# Editing a minibinder against phosphoadenosine 5'-phosphosulfate reductase

The target was phosphoadenosine 5'-phosphosulfate reductase from Actinomycetota.

Target sequence: MPEALRFQQDKTILPDPEGLDLESNRLEGSDPREIIQWAVETYGDGLALSASFGGGEGMALLDMISKITNKVTVLTIDTGFIFKETAEFREEVMRRYKLPVEVLKPALSIEEQVERYGDQMRTCTPDLCCQIRKIEPLQRALSRYDAWMTGIRRVQTPQRANTKIAAWEERYGAAKIAPLAGWTDEQVWNYVREHDVPVNPLLHQGYKSIGCEPQTRPVHDDEDPRAGRWSGTEKTECGLHWVSAAGS

Starting binder: SAEEFRVRARPLRYRLYRARAAGDRDELRRLVRELEAWLASGDFETERQVQIVEQALRVARKAL

This is the structural model for those sequences.
Amino acid sequence: MPEALRFQQDKTILPDPEGLDLESNRLEGSDPREIIQWAVETYGDGLALSASFGGGEGMALLDMISKITNKVTVLTIDTGFIFKETAEFREEVMRRYKLPVEVLKPALSIEEQVERYGDQMRTCTPDLCCQIRKIEPLQRALSRYDAWMTGIRRVQTPQRANTKIAAWEERYGAAKIAPLAGWTDEQVWNYVREHDVPVNPLLHQGYKSIGCEPQTRPVHDDEDPRAGRWSGTEKTECGLHWVSAAGS
Amino acid sequence: SAEEFRVRARPLRYRLYRARAAGDRDELRRLVRELEAWLASGDFETERQVQIVEQALRVARKAL
């Protein structure tokens, strides 16, 4: 390593929000594996991966991580609404990769949630449902971590277009790291093919974006891949990755 | 352990970043006292743990 880079590392132990902005700018355009290596060196066993097991990008990221370290814990949310196929796929994948896994569950059962907030909560459509069943469980788990990685990419939605490589996430009290932020669909699927990465079998059944069962349908070949998510609503994000306009 | 340190340190860093953003001087003063007490206790397993808490203290003092 050049001596100047070593000297800079000695000044910052864990980046604060401003330090994360500097690292994000430095890492812009870097290979995802370089970003992962930086995260592992910076956070050690305080680094987690959030994985839904629904998309190819998350699976590519998992595969990359597994080739760099065996110390990252995989956090996955069981909302109570996931496809049986996704749950079965997750179990098969986690046997293959041998990374630690934590399945995160909401504090409320679906029945308790409906009793408190109304029948519309049976389908996880309102933003409140996402808060209860996704955000709150992740917040609880991340209280034990300094940083988390996620497979989100700028091209997926307008809300994700300004995704930083690394940023402080006040909602979670942790750094969020998006190693694939700049990757195209072609790059993701080239990686998946080249590395024989397992993918959710529903992707072969006309599903292009997979989330909770009540809010996910197959799409036609000429539709946006995420058109099957929250069909009949204007919702395109559940808020798990929501950022302020200033931090987008 | 490293996890025990993280569980203690992380909430303090979160409070610090929020207090700094809000200009909450009373909270910043409380954080300075808590961080000073932790450093004085000497309850650390590694030099890195000490350095992390020292960094937080410098940030808190600078924000005052």

All structures and binding effects described here were computed, and none has been tested experimentally.

## Step 1: Q55D

Q55D gave a poorer predicted binder than the starting design, which remained the template, the best design so far. In binder helix 3, Q55 had hydrogen-bonded to the backbone of target I13 and L14. The variant could not be placed reliably, perhaps because aspartate is shorter and lacks glutamine's hydrogen-bond donor.

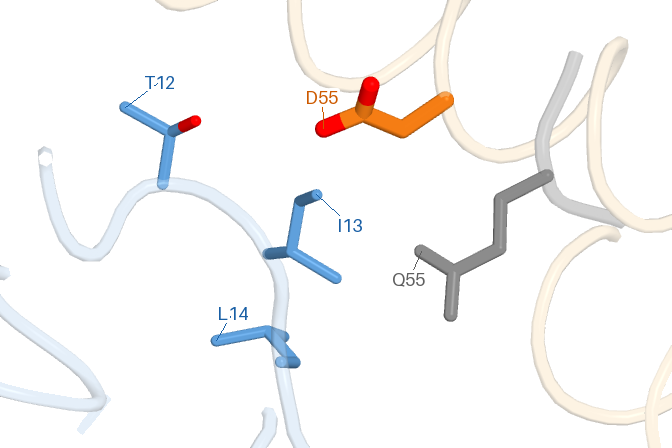
Q55D near target T12, I13 and L14, with the old side chain gray, the new one orange and target residues blue. Throughout, dashed lines are the polar contacts of just the one model drawn; a bond that most other predictions lack is treated as absent in the text.

## Step 2: E3Y+Y14H+Y17H

With E3Y+Y14H+Y17H, computed binding came out weaker than for the template. In binder helix 1, E3 had grazed target R144, Y14 had touched target E170 and G173, and Y17 had rested on target D16, P17 and W168. No dependable pose emerged, so the contacts could not assign blame. All three edits were dropped.

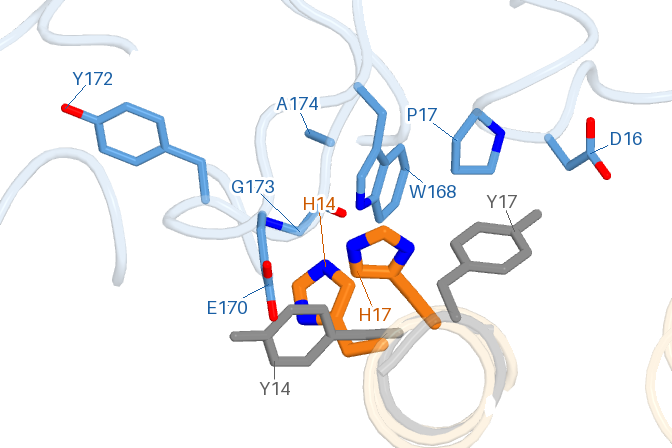
Y14H and Y17H overlaid on the template's pose, near target D16, P17, W168 and E170.

## Step 3: Y14V

The Y14V variant was predicted to be a far stronger binder and became the template. Valine gave up tyrosine's contacts with target E170, including a backbone hydrogen bond, but kept target G173 and gained W168. Binder E3 also settled against target R144. A compact hydrophobic group may fit beside the tryptophan better than a bulky ring.

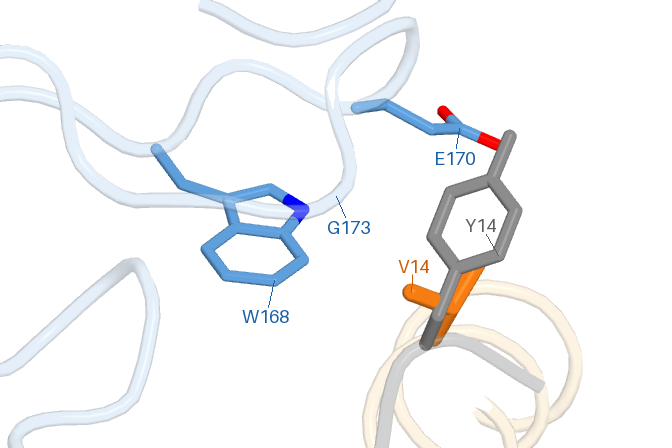
Y14V beside target W168, E170 and G173.

## Step 4: Q55L

Modeled engagement of the target waned sharply with Q55L, so the template stood. Binder Q55 had hydrogen-bonded to the backbone of target L14, which leucine's side chain cannot do. That loss may explain why the variant found no convincing pose.

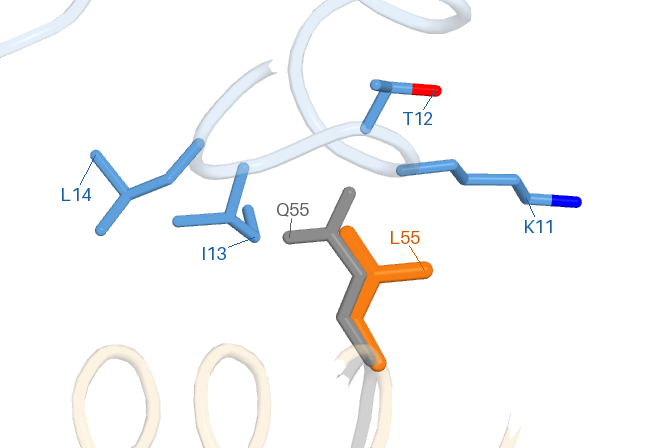
Q55L overlaid on the template's pose, near target K11 through L14.

## Step 5: Q51L

Q51L was predicted to be about neutral for binding and was not kept. Both side chains at this helix 3 position leaned on target I13, so extra hydrophobicity apparently added little.

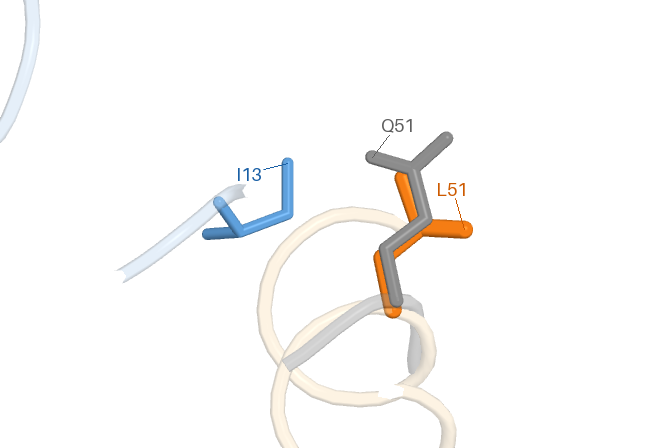
Q51L beside target I13.

## Step 6: Q51V

Q51V gave a binder expected to be on par with the template, which stayed unchanged. Valine also touched target I13, suggesting that this contact tolerated differences in both size and polarity.

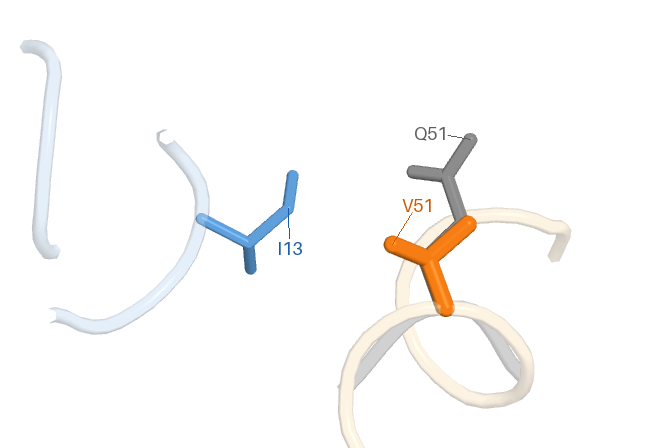
Q51V beside target I13.

## Step 7: R48G

With R48G, predicted binding came out far weaker, and the edit was dropped. In binder helix 3, R48 had lain against target I13 and hydrogen-bonded to the backbone of target T42. Glycine held no lasting contact, and binder V14 lost touch with target W168. Glycine's flexibility may also have loosened the helix.

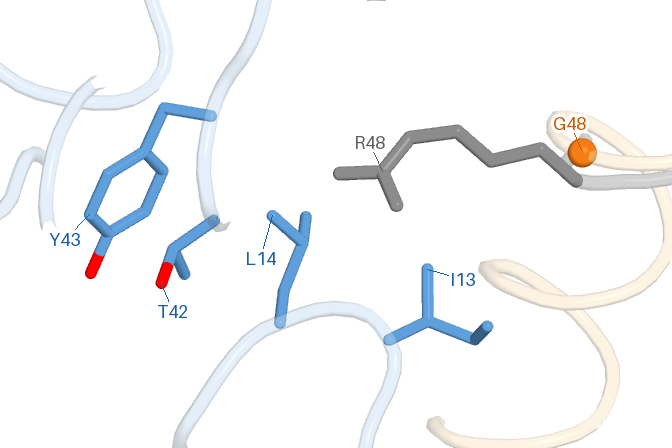
R48G near target I13, L14, T42 and Y43.

## Step 8: R6Q

The R6Q variant was a far weaker binder in the models and was set aside. In helix 1, binder R6 had nestled against target D45, G46, Y145 and D146, forming a salt bridge with D45 and a hydrogen bond to the backbone of target R144.

Glutamine only touched R144 and hydrogen-bonded to D146, while binder V7 lost its contact with R144. This acidic patch seemed to suit a long, positive side chain.

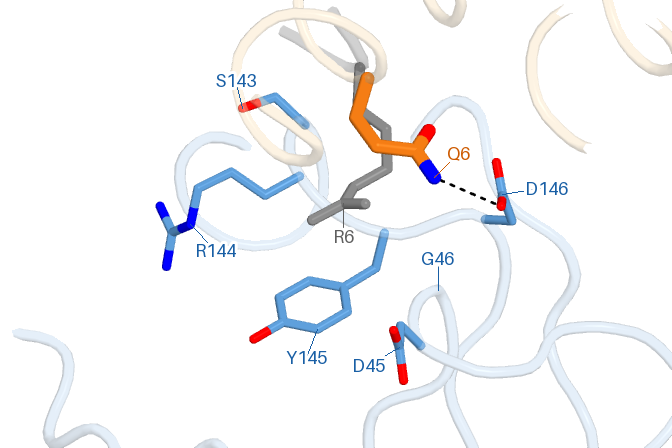
R6Q among target D45, G46, R144, Y145 and D146.

## Step 9: Y17N

Predicted engagement fell steeply with Y17N, so the template kept its tyrosine. Asparagine still reached target P17 and W168 but lost D16. A small amide probably could not replace the broad surface that an aromatic ring offers proline and tryptophan.

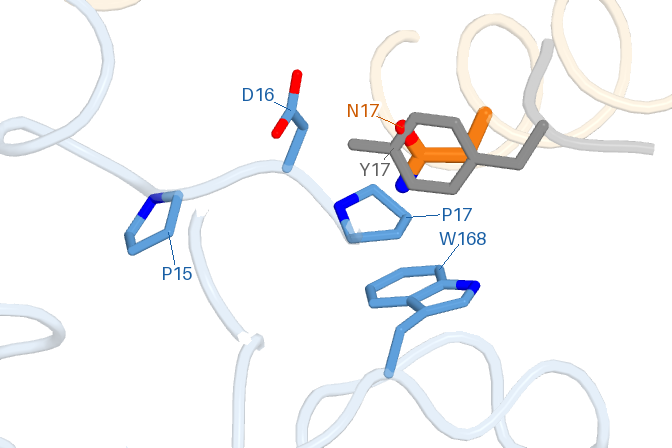
Y17N near target P15, D16, P17 and W168.

## Step 10: R6K+Y17M+Q55I

R6K+Y17M+Q55I was computed to be highly detrimental and was discarded. Lysine preserved the charge facing target D45, but the binder lost arginine's wider hydrogen-bonding group, the ring against target P17 and W168, and the amide bonded to target L14. With no trustworthy pose, the effects could not be separated.

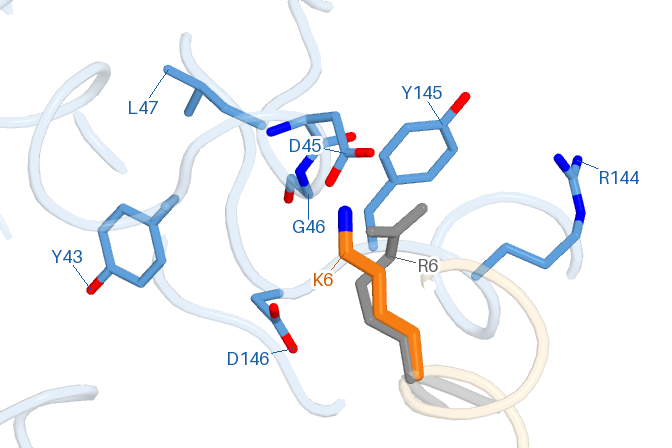
R6K overlaid on the template's pose, near target D45, R144, Y145 and D146.

## Step 11: V59I

V59I gave a better predicted binder and joined the template. In binder helix 3, valine had only brushed target D16, whereas isoleucine rested against it. The extra carbon plausibly closed a small gap.

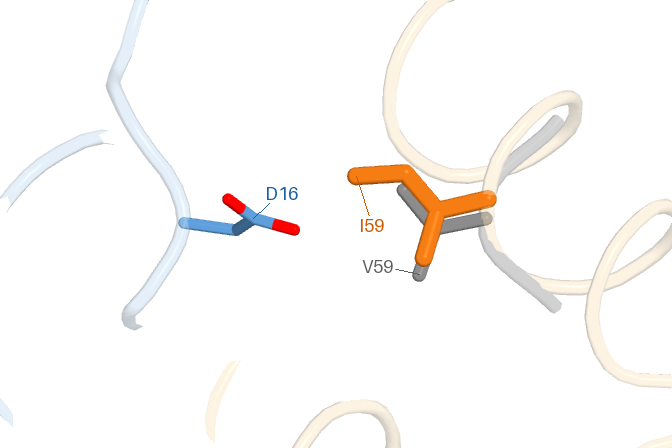
V59I beside target D16.

## Step 12: R13E

With R13E, modeled binding came out far weaker, leaving the template unchanged. In binder helix 1, R13 had touched target L14 and formed a salt bridge with target D146. The variant had no reliable placement, possibly because reversing the charge left D146 facing another acid.

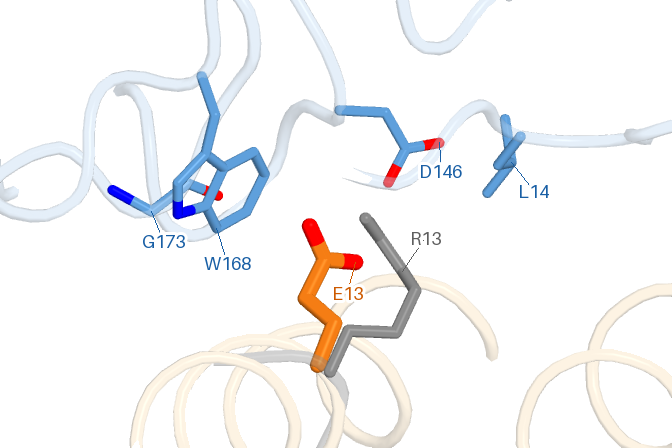
R13E overlaid on the template's pose, near target L14, D146, W168 and G173.

## Step 13: R10K+R13E+I52R

The R10K+R13E+I52R variant was predicted to be a stronger binder, and all three edits entered the template. Binder E13 made no stable target contact. However, binder position 52 in helix 3, where isoleucine had touched target I13 and L14, now supplied an arginine that lay on L14 and formed a salt bridge with target D146. These were R13's former contacts, which may explain why R13E was tolerated here.

In helix 1, binder K10 kept arginine's hydrogen bonds to the target backbone at Y172 and G173, and exchanged the one at S143 for bonds at L142 and Y145. Binder I59 eased away from target D16. No single edit could be credited with the gain.

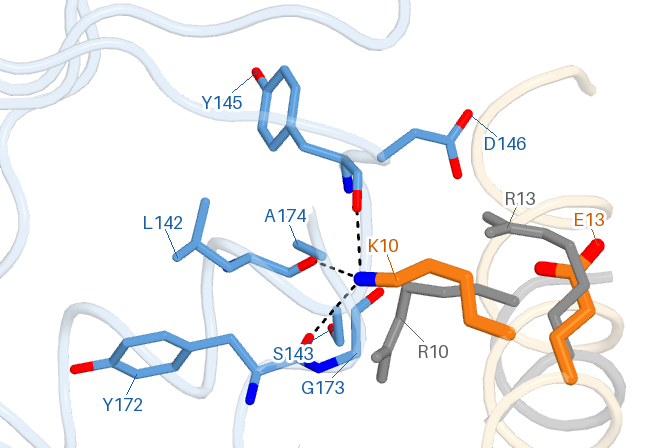
R10K and R13E near target L142, Y145, D146, Y172 and G173.

## Step 14: E3Q

Computed engagement persisted essentially unchanged with E3Q, which was not adopted. Glutamine still touched target R144 but lost glutamate's salt bridge to it, and binder V7 also lost contact there. Binder R6 gained a salt bridge with target D146, perhaps offsetting those losses.

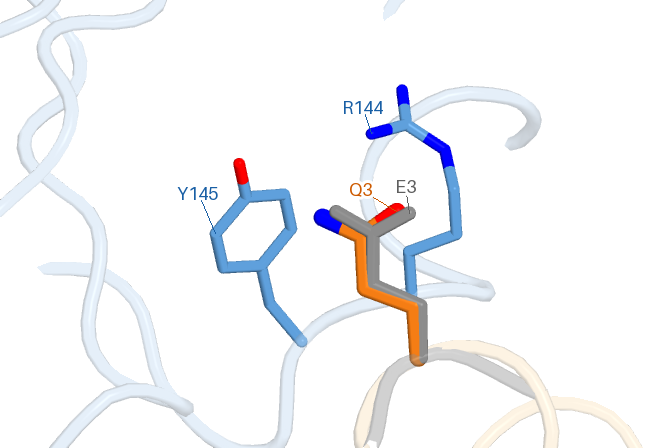
E3Q beside target R144 and Y145.

## Step 15: K10W+Y17W+I59A

K10W+Y17W+I59A was predicted to be strongly detrimental and was dropped. Tryptophan could hardly reproduce binder K10's hydrogen bonds, a larger ring at position 17 may have crowded target P17 and W168, and alanine offered less reach toward target D16. No credible pose emerged to distinguish these explanations.

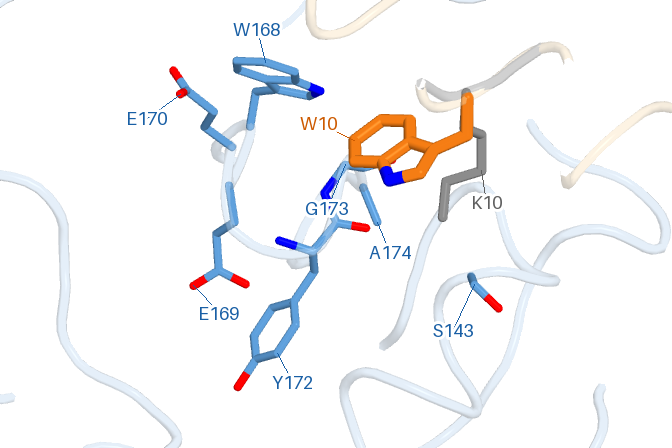
K10W overlaid on the template's pose, near target S143, W168, Y172 and G173.

## The resulting design

The best design carried R10K+R13E+Y14V+I52R+V59I and was predicted to bind far better than the start, with a confidently modeled interface.

Final binder: SAEEFRVRAKPLEVRLYRARAAGDRDELRRLVRELEAWLASGDFETERQVQRVEQALRIARKAL

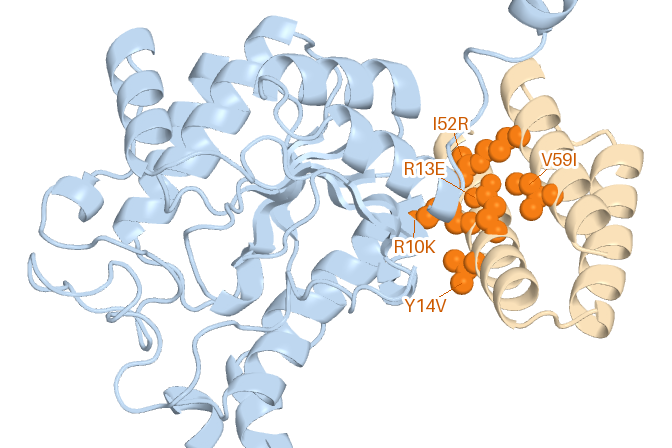
The whole complex, with the target pale blue, the binder pale orange and side chains changed from the start as orange spheres.

## What this target wants

On binder helix 1, the predictions favored arginine at 6 for target D45 and a positive hydrogen-bond donor at 10 for the target backbone around Y172 and G173. Against target W168, they favored compact valine at 14 and tyrosine at 17. Binder R18 and R20 paired with target E170 and D16, respectively, though neither was varied.

On helix 3, they favored glutamine at 55 for the backbone of target L14, and isoleucine over valine at 59. Target D146 appeared to need a positive partner, which arginine could supply from binder position 13 or 52. Binder positions 3 and 51 tolerated the single edits tried.

The predictions argued against aspartate or leucine at binder position 55, glutamine at 6, asparagine at 17, glycine at 48, and an acid at 13 without a replacement arginine nearby.